# Design review: a minibinder for 6-carboxy-5,6,7,8-tetrahydropterin synthase

The target is bacterial 6-carboxy-5,6,7,8-tetrahydropterin synthase.

Target sequence: MPLVYVTRRMHFSAGHRLHAESLDEETNRGIYGACNNPLGHGHNYDLEVTVRGEPDPVTGMVMDIKTLKDLIQKEVIDPMDHKFLNVEVPFLARQVPTAENIVVAIWRVLQDKLAGVELYRLKLYETERNIVEYYGA

Starting binder sequence: EYYWEVKSATLKDGIVTATLVRGDEEKTKETSVIFKDGDNYYSWLGVEDENGRMIALFIFEFDKDGNLVKPPVVVISDDYPR

This is the structural model for those sequences.
Amino acid sequence: MPLVYVTRRMHFSAGHRLHAESLDEETNRGIYGACNNPLGHGHNYDLEVTVRGEPDPVTGMVMDIKTLKDLIQKEVIDPMDHKFLNVEVPFLARQVPTAENIVVAIWRVLQDKLAGVELYRLKLYETERNIVEYYGA
Amino acid sequence: EYYWEVKSATLKDGIVTATLVRGDEEKTKETSVIFKDGDNYYSWLGVEDENGRMIALFIFEFDKDGNLVKPPVVVISDDYPR
């Protein structure tokens, strides 16, 4: 039985500040450097969402790509795009909005919203060179 | 090359309204207050190119009466690794 992986790539842009509330100001500036600037800074993020499953024997699809796109748009992109991640995105509340925490939070948003397919991987490009991946564990 | 600039921005009832200009183009965008520090209010507004990529992130600082305290700060840079 073939197992096929389907990836949808989406874009969002957002601002954030890297600051841990449990650490003092000197420690925060030491850890995060310029990324701790109180006014924040921004990134153009690219997100790959990979699902996997067996192609439907009638339609030949693992998942309707438009359905996948619309789900990611509604649940992830619309809440995050052109937002300040520290305060405007409820599913990131009380977390330092690092790429690592962002990708884990996105997984939690999506994992129970996919029917008939398995969420396999998220890949988040914070810059062209700084990339994180998450496989659910 | 022309970049978006803030012509005006005001804060009223928690909503920031900004008028942006680029050459002969003008548009109005809305956003909300993000946080307060002392007597001042702060907000962020991203502006995108035709491909959906953010080309400017304006940071606004308003006084208690809803007026800009200083010209908006523009921040977006590949120099931020995180």

Nothing here has been assayed; every structure and every effect on binding is a model's prediction.

## Binder strands 6 and 7 and the loops

Trial 1 makes binder changes I59S, in strand 6, and Y80P, in the C-terminal tail: a probable wash for predicted binding. The model cannot confidently place either the start or this variant on the target, so there are no contacts to compare. The start remains the parent, the design that the next trial modifies and is judged against.

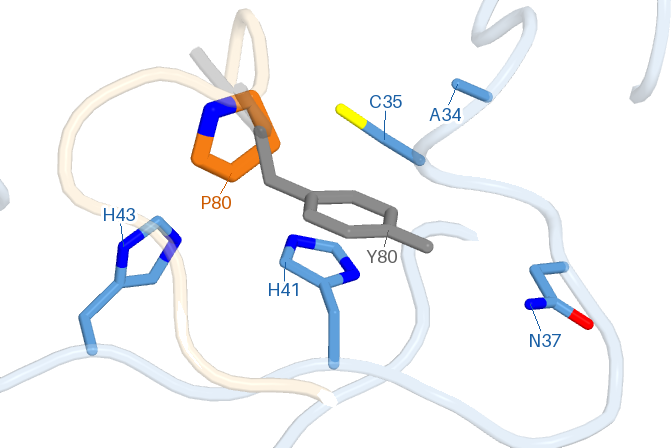
Y80P near target A34, C35, N37, H41 and H43, with the old side chain gray, the new one orange and target residues blue. Dashes in these pictures mark polar contacts in a single prediction; some don't hold up in repeat predictions, and the text doesn't count them.

In trial 2, loop change R53N with V75A in strand 7 seems to leave predicted affinity about where it is. The binder's placement is still uncertain, and neither change is kept.

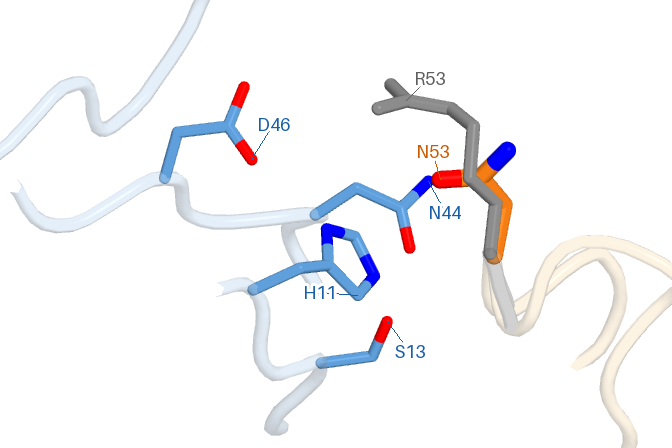
R53N with target H11, S13, N44 and D46.

Trial 3 checks I59A in silico; it looks like an upgrade. The binder now has a well-defined position, with its A59 against target L39. Isoleucine may be too bulky there. Serine is also small, but its polarity or the accompanying Y80P could have cancelled any benefit in trial 1. The I59A variant becomes the parent.

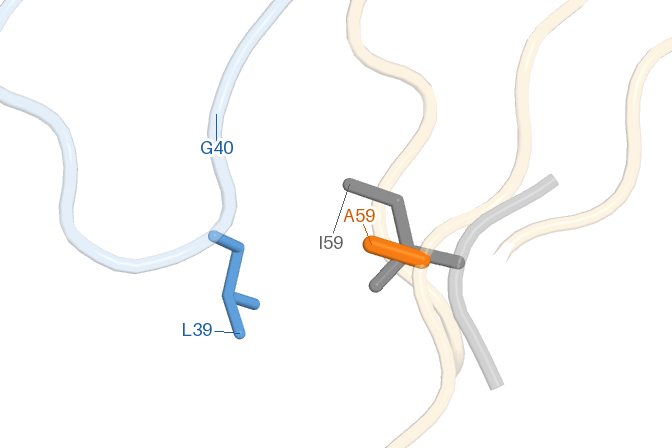
I59A beside target L39 and G40.

## The binder's loops and tail

For predicted binding, I34P in trial 4 is inconsequential. Binder I34 rests against target V87 and E88, whereas the proline finds no lasting partner. Binder F35 picks up target V87 while binder I76 loses target G42, so the gain may offset the losses. The parent stands.

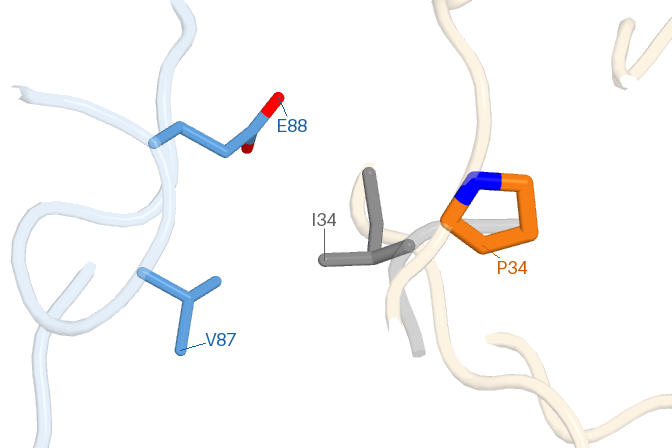
I34P with target V87 and E88.

Trial 5 tries M54N against the target: a probable impairment, and a large one in the model. Binder M54 hydrogen-bonds through backbone to target S13 and N44 and lies against target S13 and G42. With asparagine, no reliable placement remains. A shorter, polar side chain may fail to supply the packing that holds this loop in position for its hydrogen bonds.

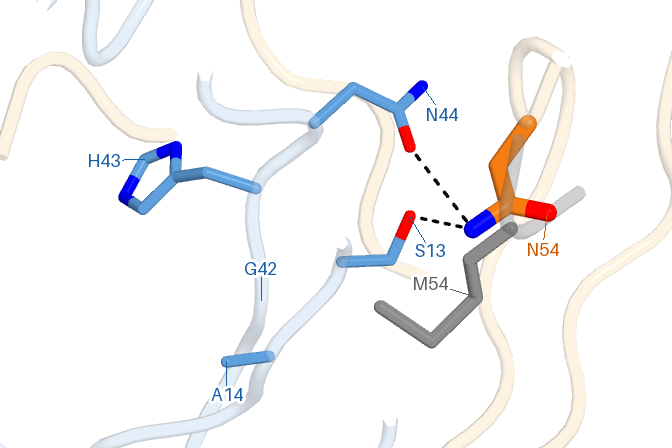
M54N among target S13, A14, G42, H43 and N44.

In trial 6, R82N seems to diminish predicted affinity. The binder's terminal R82 makes backbone hydrogen bonds with target H16 and H43, leans on target L18 and forms a salt bridge with target E100. Asparagine has neither the reach nor the charge for that bridge, which may be why the complex becomes uncertain.

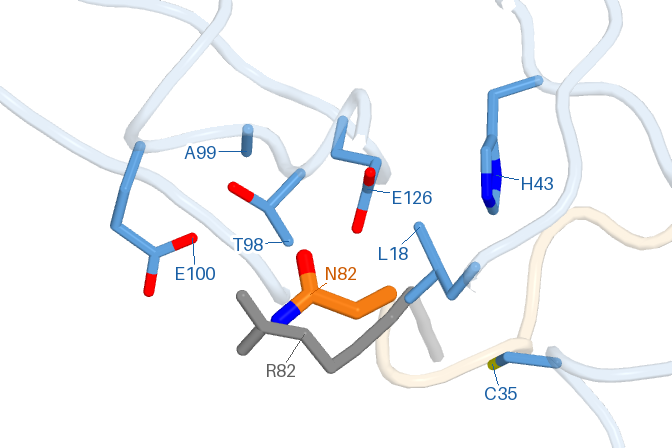
R82N with target L18, C35, H43, E100 and their neighbours.

Trial 7 checks S32D computationally; it looks like a downgrade. Binder S32 has no consistent contact with the target, yet the variant cannot be placed with confidence. The contacts do not explain this, and the parent still carries only I59A.

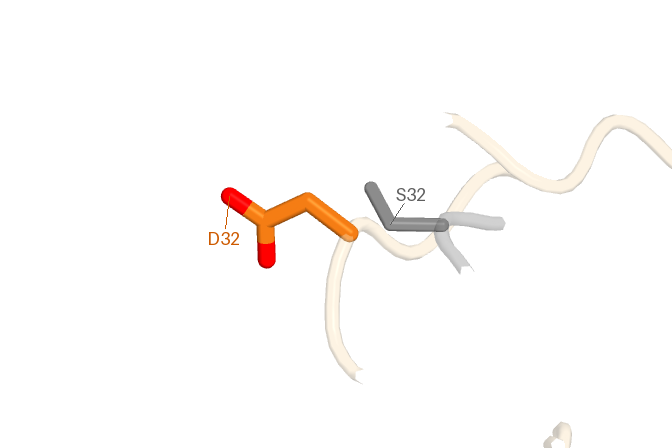
S32D, with no target residue near enough to be drawn.

## The binder strands facing target H82 and L39 to G42

For modelled binding, G46F with E48D in trial 8 is very harmful. In the parent's strand 5, G46 grazes target H82 and E48 lies against it. The variant has no dependable binding position, so its contacts offer no explanation, and neither change can be blamed alone.

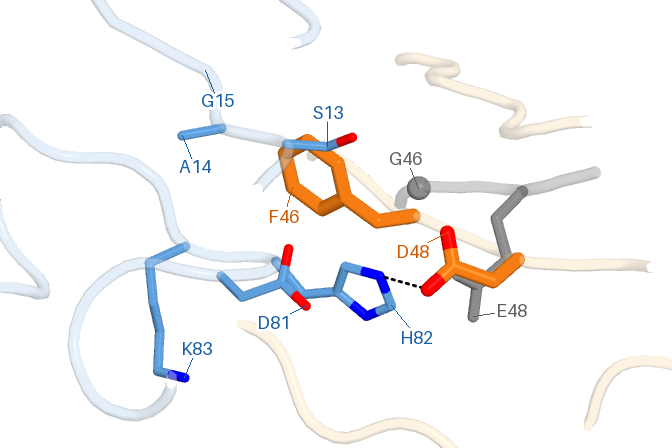
G46F and E48D with target S13 to G15 and D81 to K83.

Trial 9 tries V75Y with R82V: probably a severe impairment, by prediction. Binder V75 sits against target G40 and H41 and shares a backbone-to-backbone hydrogen bond with target G42. Tyrosine may crowd this close approach, while valine at binder position 82 cannot form the salt bridge to target E100. Either could account for the loss of a defined complex. The parent stands.

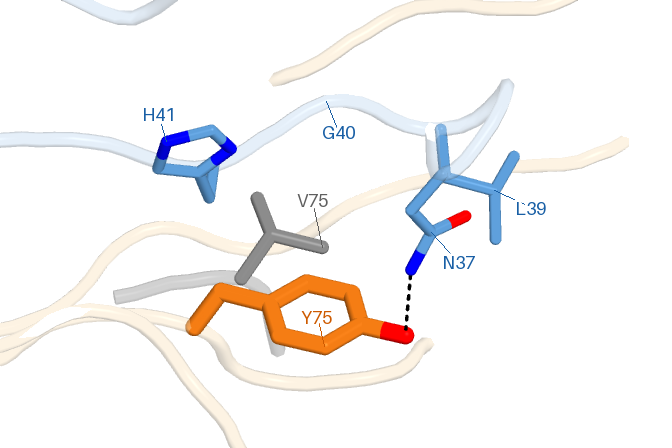
V75Y beside target N37, L39, G40 and H41.

In trial 10, S32D with E48D seems to enhance predicted affinity. Binder D48 keeps the packing against target H82 and adds a hydrogen bond to it, while binder position 32 still has no regular partner. Since S32D alone is unfavorable on this same parent, the comparison credits E48D, at least alongside D32. Aspartate, a methylene shorter than glutamate, plausibly holds its carboxylate at a better distance from the histidine. Both changes enter the parent.

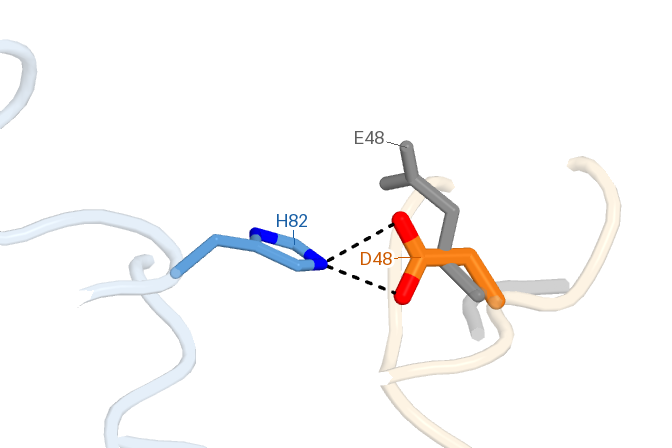
E48D with target H82.

Trial 11 checks Y42F with G46F in silico; the pair looks like an upgrade. Binder position 42 meets target L39 with or without its hydroxyl. Where binder G46 has no persistent contact, F46 covers target S13, A14, H82 and K83, and binder M54 gains packing against target H43 and N44. The ring probably fills vacant space, although no variant separates the two changes. Both are carried forward.

Binder F46 and D48 also occur together in trial 8, with the opposite result. This design differs by S32D and Y42F, so the surrounding sequence matters, for reasons the contacts do not reveal.

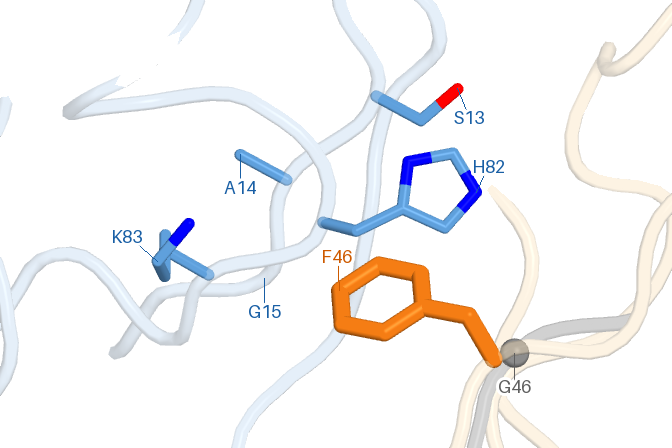
G46F with target S13, A14, G15, H82 and K83.

## The binder loops near target N44, C35 and E88

For computed binding, R53Y with Y80S in trial 12 makes little difference. Binder Y53 touches target H11 and N44 just as the arginine does. Binder Y80 lies against target A34, C35 and H41, whereas serine only brushes target C35, H41, H43 and T127. Binder S77 gains target H41, while binder F46 loses target S13 and binder P81 loses target C35. Both positions may be tolerant, or the changes may offset each other. Neither is kept.

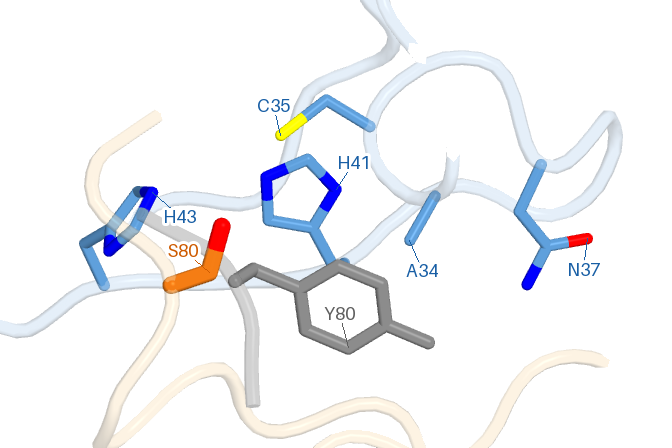
Y80S near target A34, C35, N37, H41 and H43.

Trial 13 tries I34P on the current parent: a probable improvement in predicted binding. Here binder I34 has no stable contact to give up, and the proline settles against target E88. Proline restricts the backbone and may steady this loop. The gain comes even though binder D32 now lies near the like-charged target E88. In trial 4 the same change removes existing contacts, which could explain why it is neutral there. I34P joins the parent.

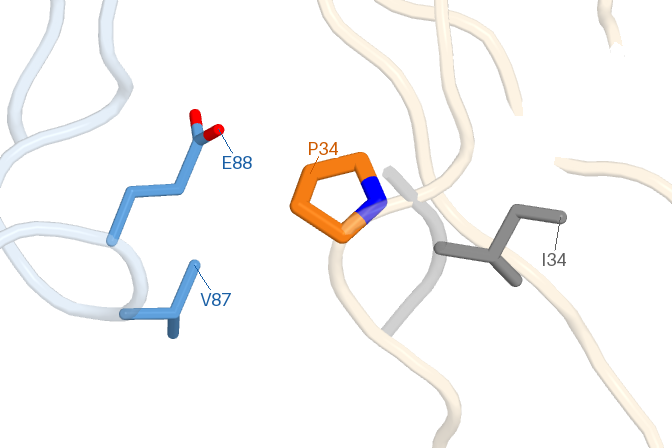
I34P beside target V87 and E88.

## The target's H82 patch and E100 site

In trial 14, D48T with R82L seems to weaken predicted affinity. Binder T48 only skims target H82, without aspartate's hydrogen bond. Binder L82 keeps none of arginine's contacts with target H16, H41, H43, L18 and E100, and neighbouring P81 loses its packing against target C35 and its backbone hydrogen bond to target N130. Lost polar interactions are the likely cause, though the share of each change is unknown. Both are dropped.

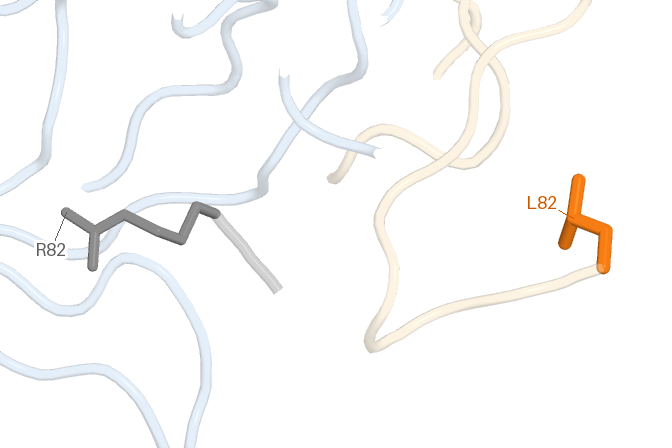
R82L, with the old binder overlaid on the new pose and no target residue near enough to be drawn.

Trial 15 checks F46I with L57F in the model; it looks like a major downgrade. Binder I46 retains target S13, A14 and H82 but loses K83. Binder L57 touches only target H41, while F57 also meets target G15, G40, G42 and F84. Backbone hydrogen bonds appear from binder G52 to target H11 and from binder M54 to target S13, but packing is lost between binder M54 and target N44 and between binder V75 and target G40.

Broader contact need not mean a better fit. The new ring may displace its neighbours, or isoleucine may cover its patch less well than phenylalanine. The parent stands.

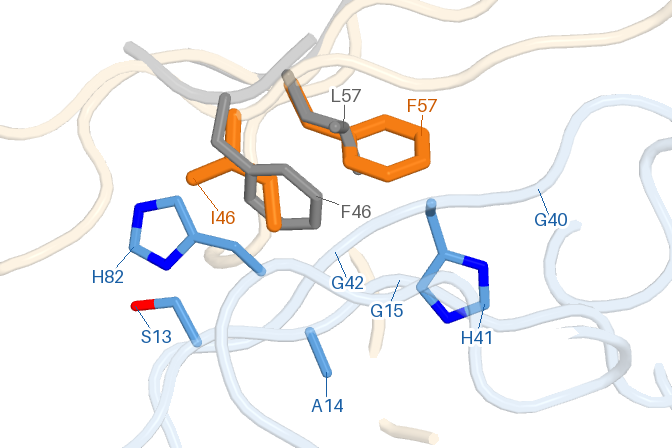
F46I and L57F with target S13 to G15, G40 to G42 and H82.

For predicted binding, F46P in trial 16 is very harmful. Of the target residues under the ring, S13, A14, H82 and K83, proline keeps only H82, and binder M54 loses its packing against target N44. Proline also lacks a backbone NH and may distort strand 5. Binder V75 gains a backbone hydrogen bond with target G42, binder R82 reaches target C35 and binder D32 moves away from target E88, but these do not compensate.

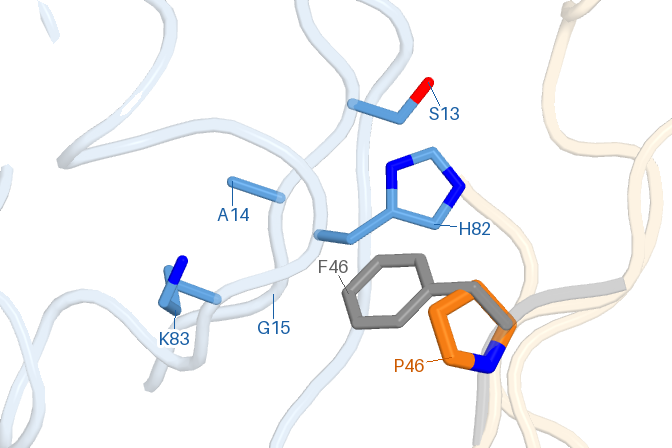
F46P with target S13, A14, G15, H82 and K83.

## The whole interface

The best design comes from trial 13 and carries S32D, I34P, Y42F, G46F, E48D and I59A. It is predicted to bind far better than the start, through a confidently modelled interface.

Final binder sequence: EYYWEVKSATLKDGIVTATLVRGDEEKTKETDVPFKDGDNYFSWLFVDDENGRMIALFAFEFDKDGNLVKPPVVVISDDYPR

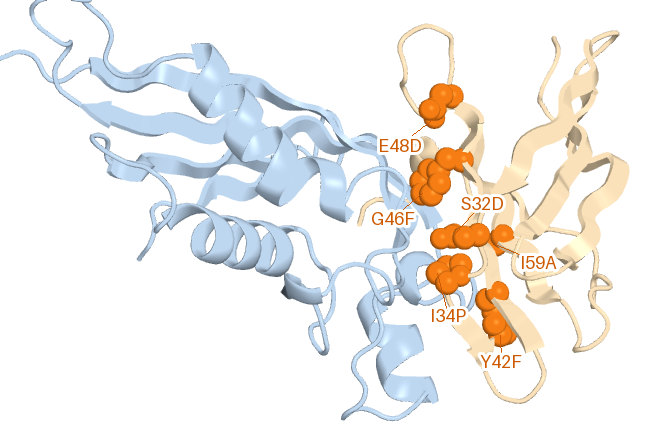
The final complex, with the target pale blue, the binder pale orange and side chains that differ from the start as orange spheres.

The predictions favor a small, nonpolar alanine at binder position 59, which meets target L39 along with binder F42 and V73. At target H82 they favor a short hydrogen-bonding side chain, binder D48, and a broad aromatic one, binder F46, in a sequence that also has D32 and F42. They favor keeping the long, nonpolar binder M54 against target S13 and G42 to N44, and the positive binder R82 within reach of target E100. Proline at binder position 34 helps in the background where it meets target E88.

The predictions argue against asparagine at binder position 54, proline at 46, an uncharged residue at 82, and S32D without E48D. Aromatic side chains at binder positions 57 and 75 are also suspect, though each is tested only alongside another change. Any change is worth reassessing on a new parent, because its predicted effect can depend on the rest of the binder.